Mutating a minibinder against a clostridial DUF1273 protein

The target was a DUF1273 domain-containing protein from Clostridia, possibly one domain of the full protein. The site was a mostly helical surface combining charged, small polar and hydrophobic side chains.

Target sequence: MNCSDSRPDFEGKQSNTLSCPALNVAFTGHRADSLPWGFNESSDECRKLKADLLCAISCAYAEGKRCFLSGMASGVDIYAAEAVLQLRETLPGIALVCVFPCPSRDSRSAAIAAAADSVIVLSSEYCAGCMKRRNRFLVENASMLIAVYDGRRTGGTFQTVGMAARRGLRTVILNPAAKNV

Starting binder, 70 residues: QDRRRRRRVRRFLRRLFRIFIRVAFPSPRQRRRAQRAFRRKVRSFASNRREGLRQFAAFVRGLIRALRRQ

Predicted structure:
């Protein structure tokens, strides 16, 4: 919460926190059950992805980015949010914004949100289209997208990458199935 | 002055690297190897934080890429 041009007040107007999209980075990526290693986070592949995320966030920070937005879905969104929190101990001014489509009961996401710099919940309850609305909100409030994406042409990650491309966001793609980049 | 600034930037980058090696390398032997490589390389990094961080990221990206190729 260090966008000096606009900041949340006593009322917590999160839109003011996000009024400086030039400093904002959104994440997108596959859910845990769609990653090559599934839920096995101790795998070498998952460790390497988490290291790639730390690297991508650090690079964005070096370019001047400060606010990092996660949609808080399982898998990549959680890994990315946790990476921002880990880096916050060392990178001054870096911030995590958690953007939930609706309230979540997940204990891991609750712990992340409790530590986050800001939390946005877009709807009071689940409804059809809330995930798409959340993905649109991320792209609309960022100037850069870090995507963990294997190139499949279906699902929420594909949709979010497409939205970002149409809006001209600079996109960094980390392919969890590839041996390069 | 410059020497003091350089030591601060290196200390900052070493702290950051500890986060990376903890995530990337599960074994103490791998961590020690990575740390040795970093200590040698960090001497060549710029003495300002912004450029030093860019060089750091490039080094780490290369390290991750090498690990993936085995």
């Amino acid at each position: 919460m260090n966008c000096s041009d606009s900041r949340p007040d006593f009322e917590g107007k999160q839109s003011n926190t996000l009024s400086c999209p030039a400093l904002n980075v959104a994440f997108t990526g596959h859910r845990a059950d769609s990653l090559p290693w599934g839920f096995n986070e101790s795998s070498d592949e998952c460790r390497k992805l988490k290291a790639d995320l730390l690297c991508a966030i650090s690079c964005a920070y070096a370019e001047g980015k400060r606010c990092f937005l996660s949609g808080m879905a399982s898998g990549v969104d959680i890994y990315a949010a946790e990476a921002v929190l880990q880096l916050r101990e060392t990178l001054p001014g870096i911030a995590l914004v958690c953007v939930f489509p609706c309230p979540s009961r997940d204990s891991r996401s609750a712990a992340i949100a409790a530590a986050a710099d800001s939390v946005i919940v877009l709807s009071s309850e689940y409804c059809a289209g809330c995930m798409k609305r959340r993905n649109r909100f991320l792209v609309e409030n960022a100037s850069m997208l870090i995507a963990v994406y294997d190139g499949r042409r279906t699902g929420g990650t594909f949709q979010t990458v497409g939205m970002a491309a149409r809006r001209g966001l600079r996109t960094v793609i980390l392919n969890p199935a590839a041996k390069n980049v | 002055q410059d020497r003091r600034r350089r030591r601060r930037v290196r200390r900052f980058l070493r702290r950051l690297f500890r986060i990376f090696i903890r995530v990337a390398f599960p074994s103490p032997r791998q961590r020690r190897r990575a740390q040795r490589a970093f200590r040698r390389k960090v001497r060549s990094f710029a003495s300002n934080r912004r450029e030093g961080l860019r060089q750091f990221a490039a080094f780490v990206r290369g390290l991750i890429r090498a690990l993936r190729r085995q």

The binder met the site mainly through its helices 1 and 3. Each mutant was compared with the template, the best binder up to that point. All structures and rankings here came from computed predictions of the interface, not from measurements of binding.

1. L53E+L67I+R68Q changed helix 3, where Leu53 rested on target Tyr61 and Ala62, Leu67 made a backbone hydrogen bond to target Lys48, and Arg68 formed a salt bridge with target Asp52. The mutant ranked far lower. Glu53 and Gln68 only grazed the target, and Ile67 had no stable contact. Losing both hydrophobic packing and a charge pair probably hurt.

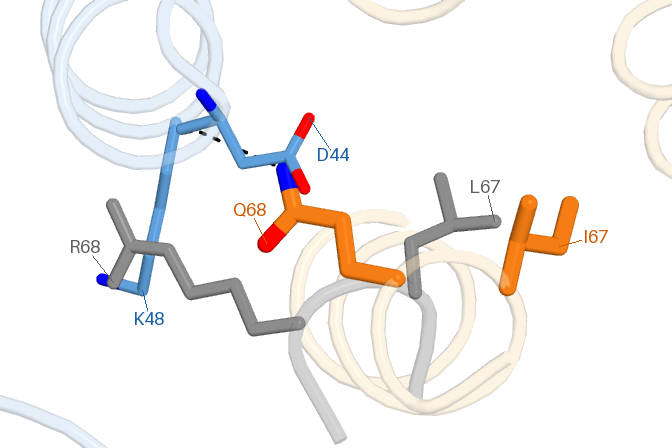
R68Q and L67I near target Asp44 and Lys48, with old side chains gray, new ones orange and target residues blue. Throughout, dashed lines are the polar contacts of just the one model drawn; a bond that most other predictions lack is treated as absent in the text.

2. In L16F+R65L+R68L, Leu16 had lain against target Thr90 and Leu91, Arg65 had brushed target Val181, and Arg68 had paired with target Asp52. The ranking fell steeply. Phe16 moved to target Leu54, Ser58 and Leu87, Leu65 met target Asn180, and Leu68 made little contact. The bulky ring may have displaced helix 3, which lost several contacts.

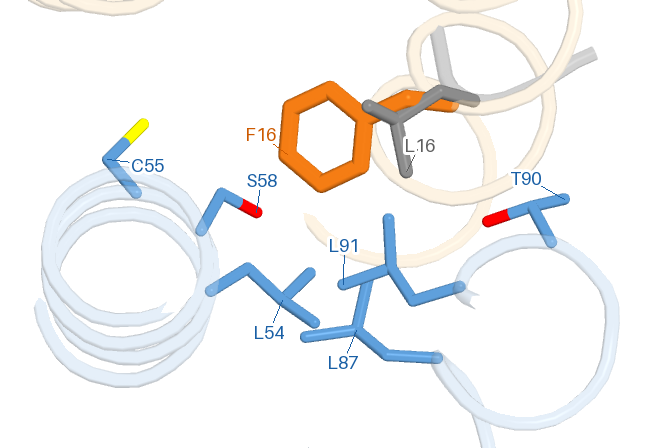
L16F among target Leu54, Ser58, Leu87, Thr90 and Leu91.

3. L16I+F20Y+A57W replaced Leu16 (on target Thr90 and Leu91), Phe20 (on target Ala51) and Ala57 (just reaching target Cys55 and Cys59). It ranked lower. Ile16 shifted to target Ser58, Tyr20 added target Cys55, and Trp57 covered both cysteines. These gains perhaps failed to offset the packing lost at binder positions 12, 16, 53 and 61.

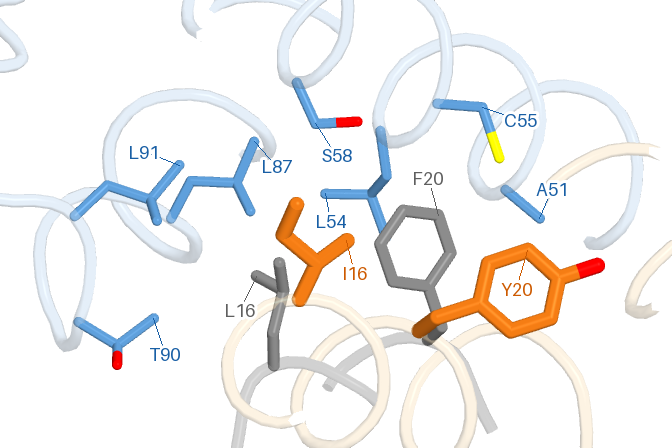
L16I and F20Y with target Ala51, Cys55, Ser58 and Thr90.

4. P26V altered a loop proline that leaned on target Arg47. The ranking hardly moved. Val26 made the same contact, suggesting that another small nonpolar residue could serve. Binder Arg68 also lost its salt bridge, at no evident cost.

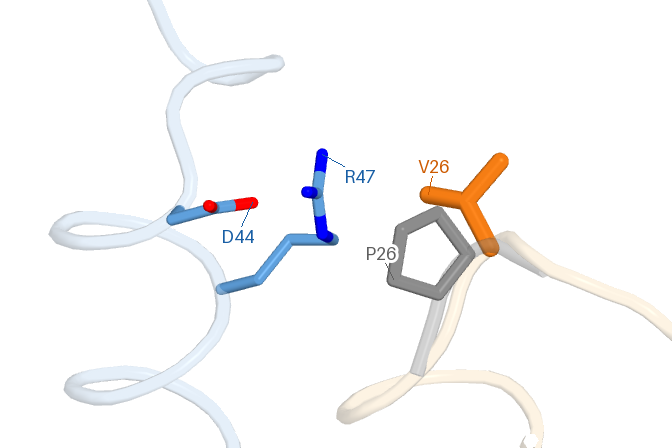
P26V beside target Asp44 and Arg47.

5. R50Y replaced an arginine that skimmed target Ala62 and Glu63. This mutant ranked level with the template. Tyr50 settled on target Ala62, but helix 3 lost contacts further along, which may have cancelled any gain.

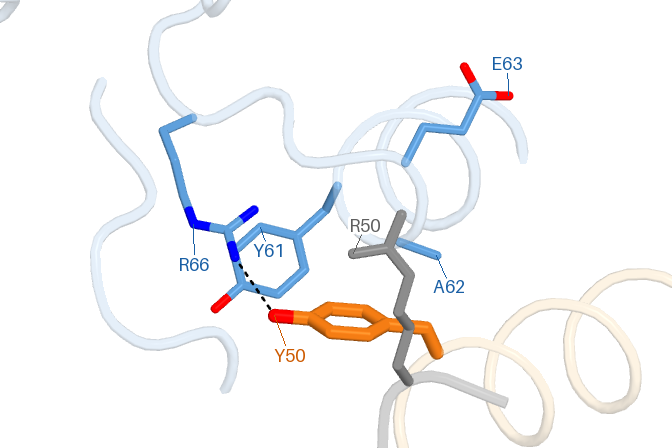
R50Y near target Tyr61, Ala62, Glu63 and Arg66.

6. F20M exchanged the ring on target Ala51 for a flexible chain. It ranked higher and became the template. Met20 touched both Ala51 and Leu54 of the target, and the pose shifted: binder Arg15 hydrogen-bonded to the backbone of target Thr90, while binder Leu16 left that area. Methionine probably adapted better to the helix surface than rigid phenylalanine.

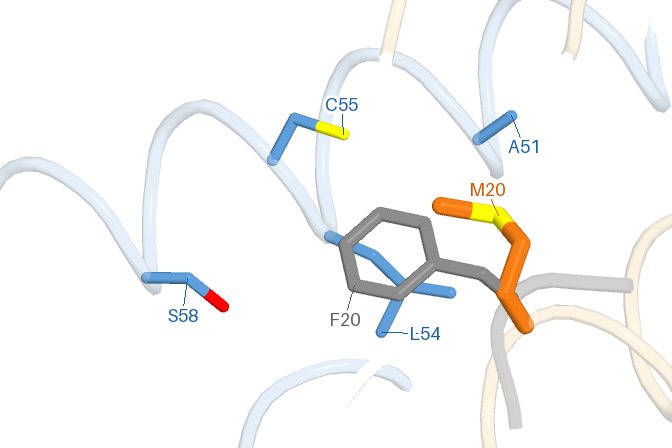
F20M against target Ala51, Leu54, Cys55 and Ser58.

7. V23T put a hydroxyl in place of a methyl on Val23, which sat against target Lys50 and Leu54. The mutant ranked much lower. Thr23 kept these neighbors and added target Ala51, but the pose moved and Arg15 lost its hydrogen bond. Burying a polar group may have been costly in this setting, though the contacts alone did not explain so large a drop.

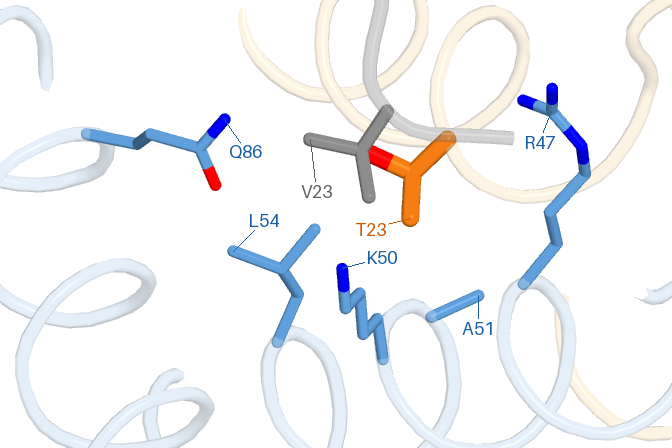
V23T among target Arg47, Lys50, Ala51, Leu54 and Gln86.

8. F12A+M20F+R22N changed Phe12 (on target Ser58 and Leu91), Met20 (on target Ala51 and Leu54) and Arg22 (salt-bridged to target Glu89). A lower ranking followed. The pose shifted, Ala12 and Asn22 scarcely met the target, and Phe20 retained only Ala51. Undoing F20M likely contributed, along with the lost packing and charge pair.

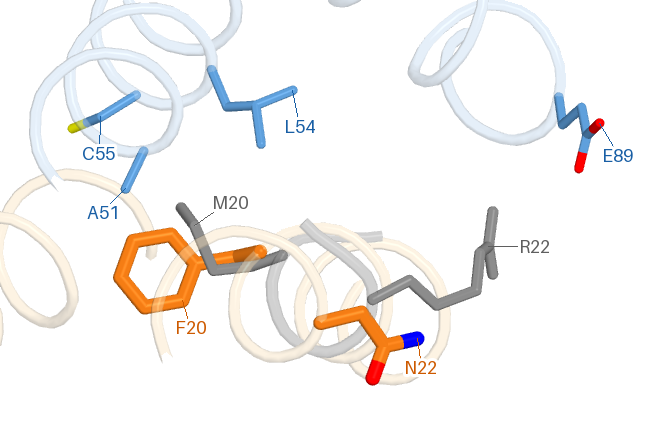
M20F and R22N with target Ala51, Leu54, Cys55 and Glu89.

9. Before F12N+F56I+R61V, Phe12 lay on target Ser58 and Leu91, Phe56 touched target Cys55, and Arg61 rested on target Lys48 while pairing with target Asp52. The mutant ranked far below the template. No reliable binding pose emerged, so new contacts could not be read. Removing two rings and a salt bridge together was plausibly too much.

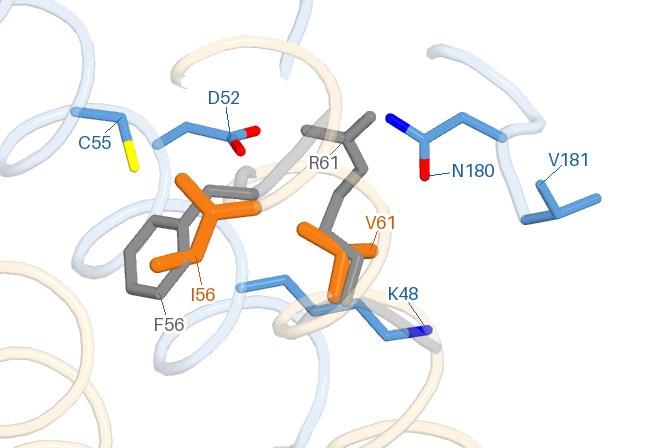
R61V and F56I, laid onto the template's pose, near target Lys48, Asp52 and Cys55.

10. F12V+A57V+R65D replaced Phe12 (on target Ser58 and Leu91), Ala57 (on target Cys55) and Arg65, which hydrogen-bonded to the backbone of target Val181 but sat near the likewise positive target Lys48. This combination ranked higher and was carried forward. Val57 spanned target Cys55 and Cys59, Val12 and Asp65 made only light contact, and a shift in pose returned Leu16 to target Thr90 and Leu91. Fuller packing and relief of repulsion could both have helped.

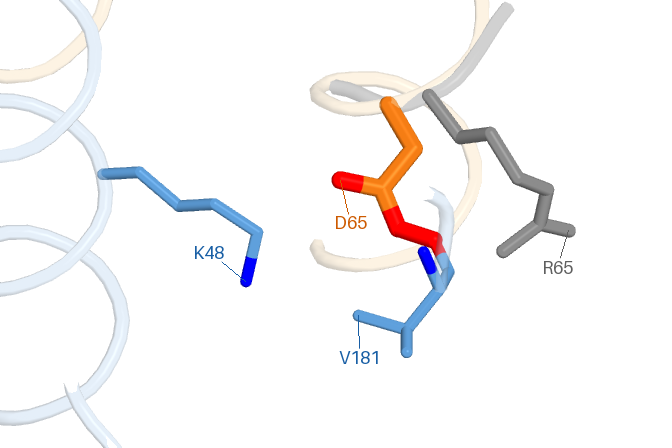
R65D near target Lys48 and Val181.

11. I19V+V23E+R61A altered Ile19 (on target Leu54), Val23 (on target Lys50 and Leu54, with a backbone hydrogen bond to target Arg47) and Arg61 (paired with target Asp52, near target Lys48). The ranking dropped sharply. Val19 and Glu23 kept the packing partners, but the hydrogen bond vanished and Ala61 lost touch. A carboxylate against leucine and the missing salt bridge were likely penalties.

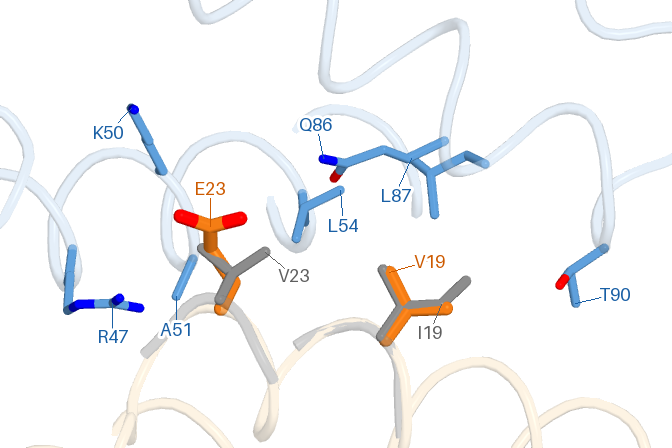
V23E and I19V around target Lys50, Leu54 and Gln86.

12. In R50T+I64L+D65E, Arg50 had touched target Glu63 near target Arg170, while Ile64 and Asp65 had made glancing contacts around target Lys48. The mutant ranked lower. Thr50 packed against target Ala62 and hydrogen-bonded to its backbone, Leu64 reached target Ala51, and Glu65 stayed peripheral. These apparently favorable contacts left the decline unexplained.

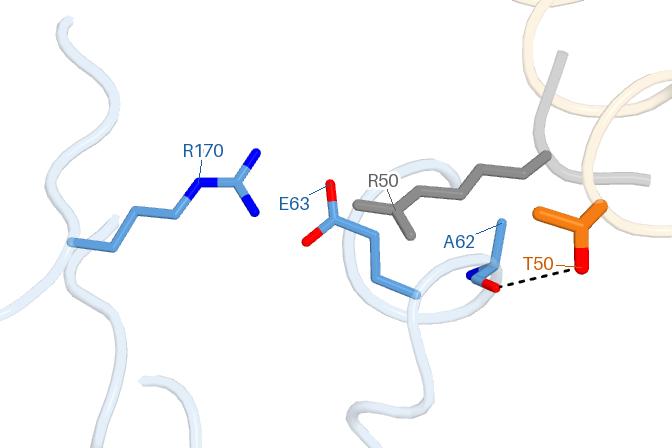
R50T beside target Ala62, Glu63 and Arg170.

13. R49F+R54L+R68M replaced three arginines: Arg49 and Arg54 lacked lasting contacts, and Arg68 touched target Asp44. Ranking higher, this mutant took over as the template. Phe49 met target Tyr61, Leu54 covered target Cys59 and Ala62, and Met68 lay along target Arg47 and Lys48. Extending the hydrophobic face of helix 3 was the likely benefit.

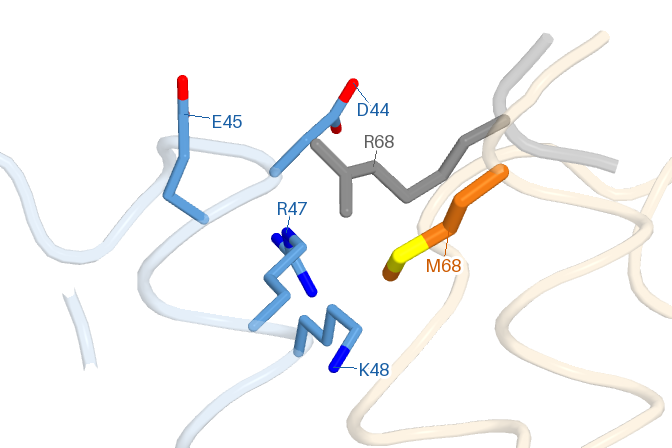
R68M near target Asp44, Glu45, Arg47 and Lys48.

14. V12W+P26Q+L53I changed Val12 (grazing target Thr90 and Leu91), Pro26 (on target Arg47) and Leu53 (on target Ser58 and Ala62). It ranked below the template. Trp12 gained no real packing, and Gln26 and Ile53 kept the old partners. Binder Leu54 lost target Ala62, perhaps because isoleucine's branching near the backbone disturbed the local fit.

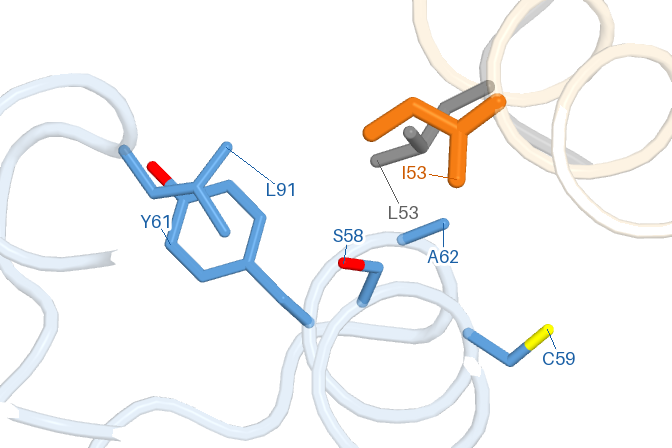
L53I among target Ser58, Cys59, Tyr61, Ala62 and Leu91.

15. L16F+L53V+V57A altered Leu16 (on target Thr90 and Leu91), Leu53 (on target Ser58 and Ala62) and Val57 (on target Cys55 and Cys59). The result ranked far lower. Phe16 traded target Thr90 for Ser58 and Leu87, Val53 added target Cys59, and Ala57 lost it. Binder Asp65 also lost a salt bridge with target Lys48. Enlarging helix 1's side chain while trimming those of helix 3 may have unbalanced the fit.

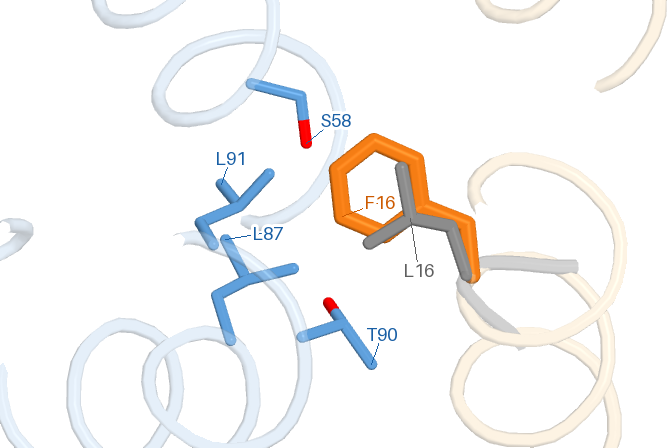
L16F with target Ser58, Leu87, Thr90 and Leu91.

16. M68R restored arginine where methionine lay on target Arg47 and Lys48. The ranking was essentially unchanged. Arg68 packed on target Lys48 despite their shared charge, and Asp65 lost its salt bridge. This implied that mutant 13 owed its gain mainly to R49F, R54L or both.

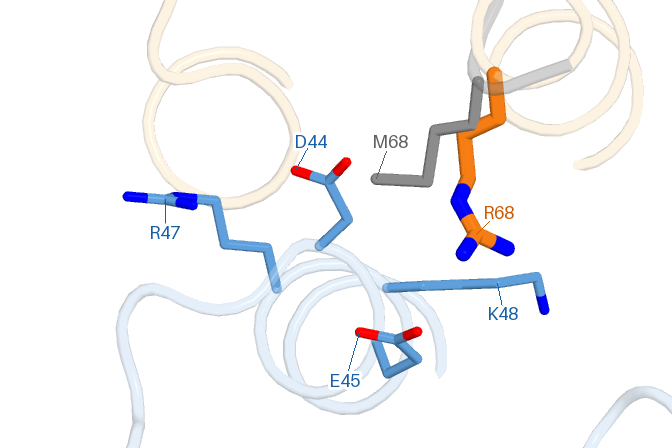
M68R near target Asp44, Glu45, Arg47 and Lys48.

17. M20Y+V23T+P26A replaced Met20 (on target Leu54 and Cys55), Val23 (on target Lys50, Ala51 and Leu54) and Pro26 (on target Arg47). It ranked about even, and the template stayed. Tyr20 kept the packing and hydrogen-bonded to target Ser58 and the backbone of target Leu54 and Cys55. Thr23 made a backbone hydrogen bond to target Arg47, which Ala26 only brushed. The new bonds may have offset the cost of V23T, or that cost depended on the template.

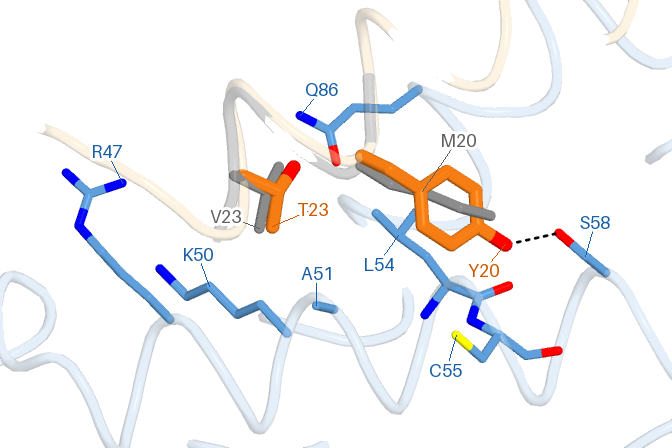
M20Y and V23T with target Arg47, Lys50, Leu54, Cys55 and Ser58.

The best design was mutant 13, carrying F12V+F20M+R49F+R54L+A57V+R65D+R68M. It ranked far above the starting binder, with a confidently predicted interface.

Final sequence: QDRRRRRRVRRVLRRLFRIMIRVAFPSPRQRRRAQRAFRRKVRSFASNFREGLLQFVAFVRGLIDALMRQ

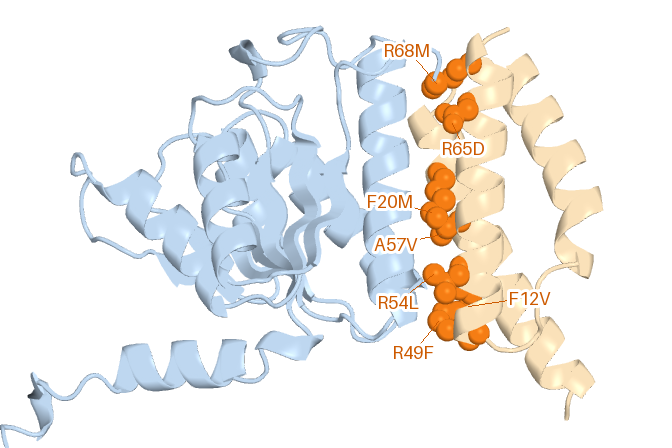
The final complex, with the target pale blue, the binder pale orange and side chains that differ from the start as orange spheres.

The predictions favored a broad nonpolar face of mostly medium-sized side chains. On binder helix 1, this meant Leu16 on target Thr90 and Leu91, with Ile19, flexible Met20 and Val23 around target Leu54. On helix 3, it meant Phe49 on target Tyr61, with Leu53, Leu54 and Val57 covering target Cys55, Ser58, Cys59 and Ala62. Binder Arg61 appeared worth keeping near target Asp52 and Cys55, and acidic Asp65 suited target Lys48. Binder positions 26, 50 and 68 each tolerated a single substitution.

The predictions disfavored replacing binder Leu16 or Leu53, shortening Arg61, and putting a polar residue at position 23 without compensation. Of these warnings, only the last rested on a single mutation; the others came from combined changes and were less certain.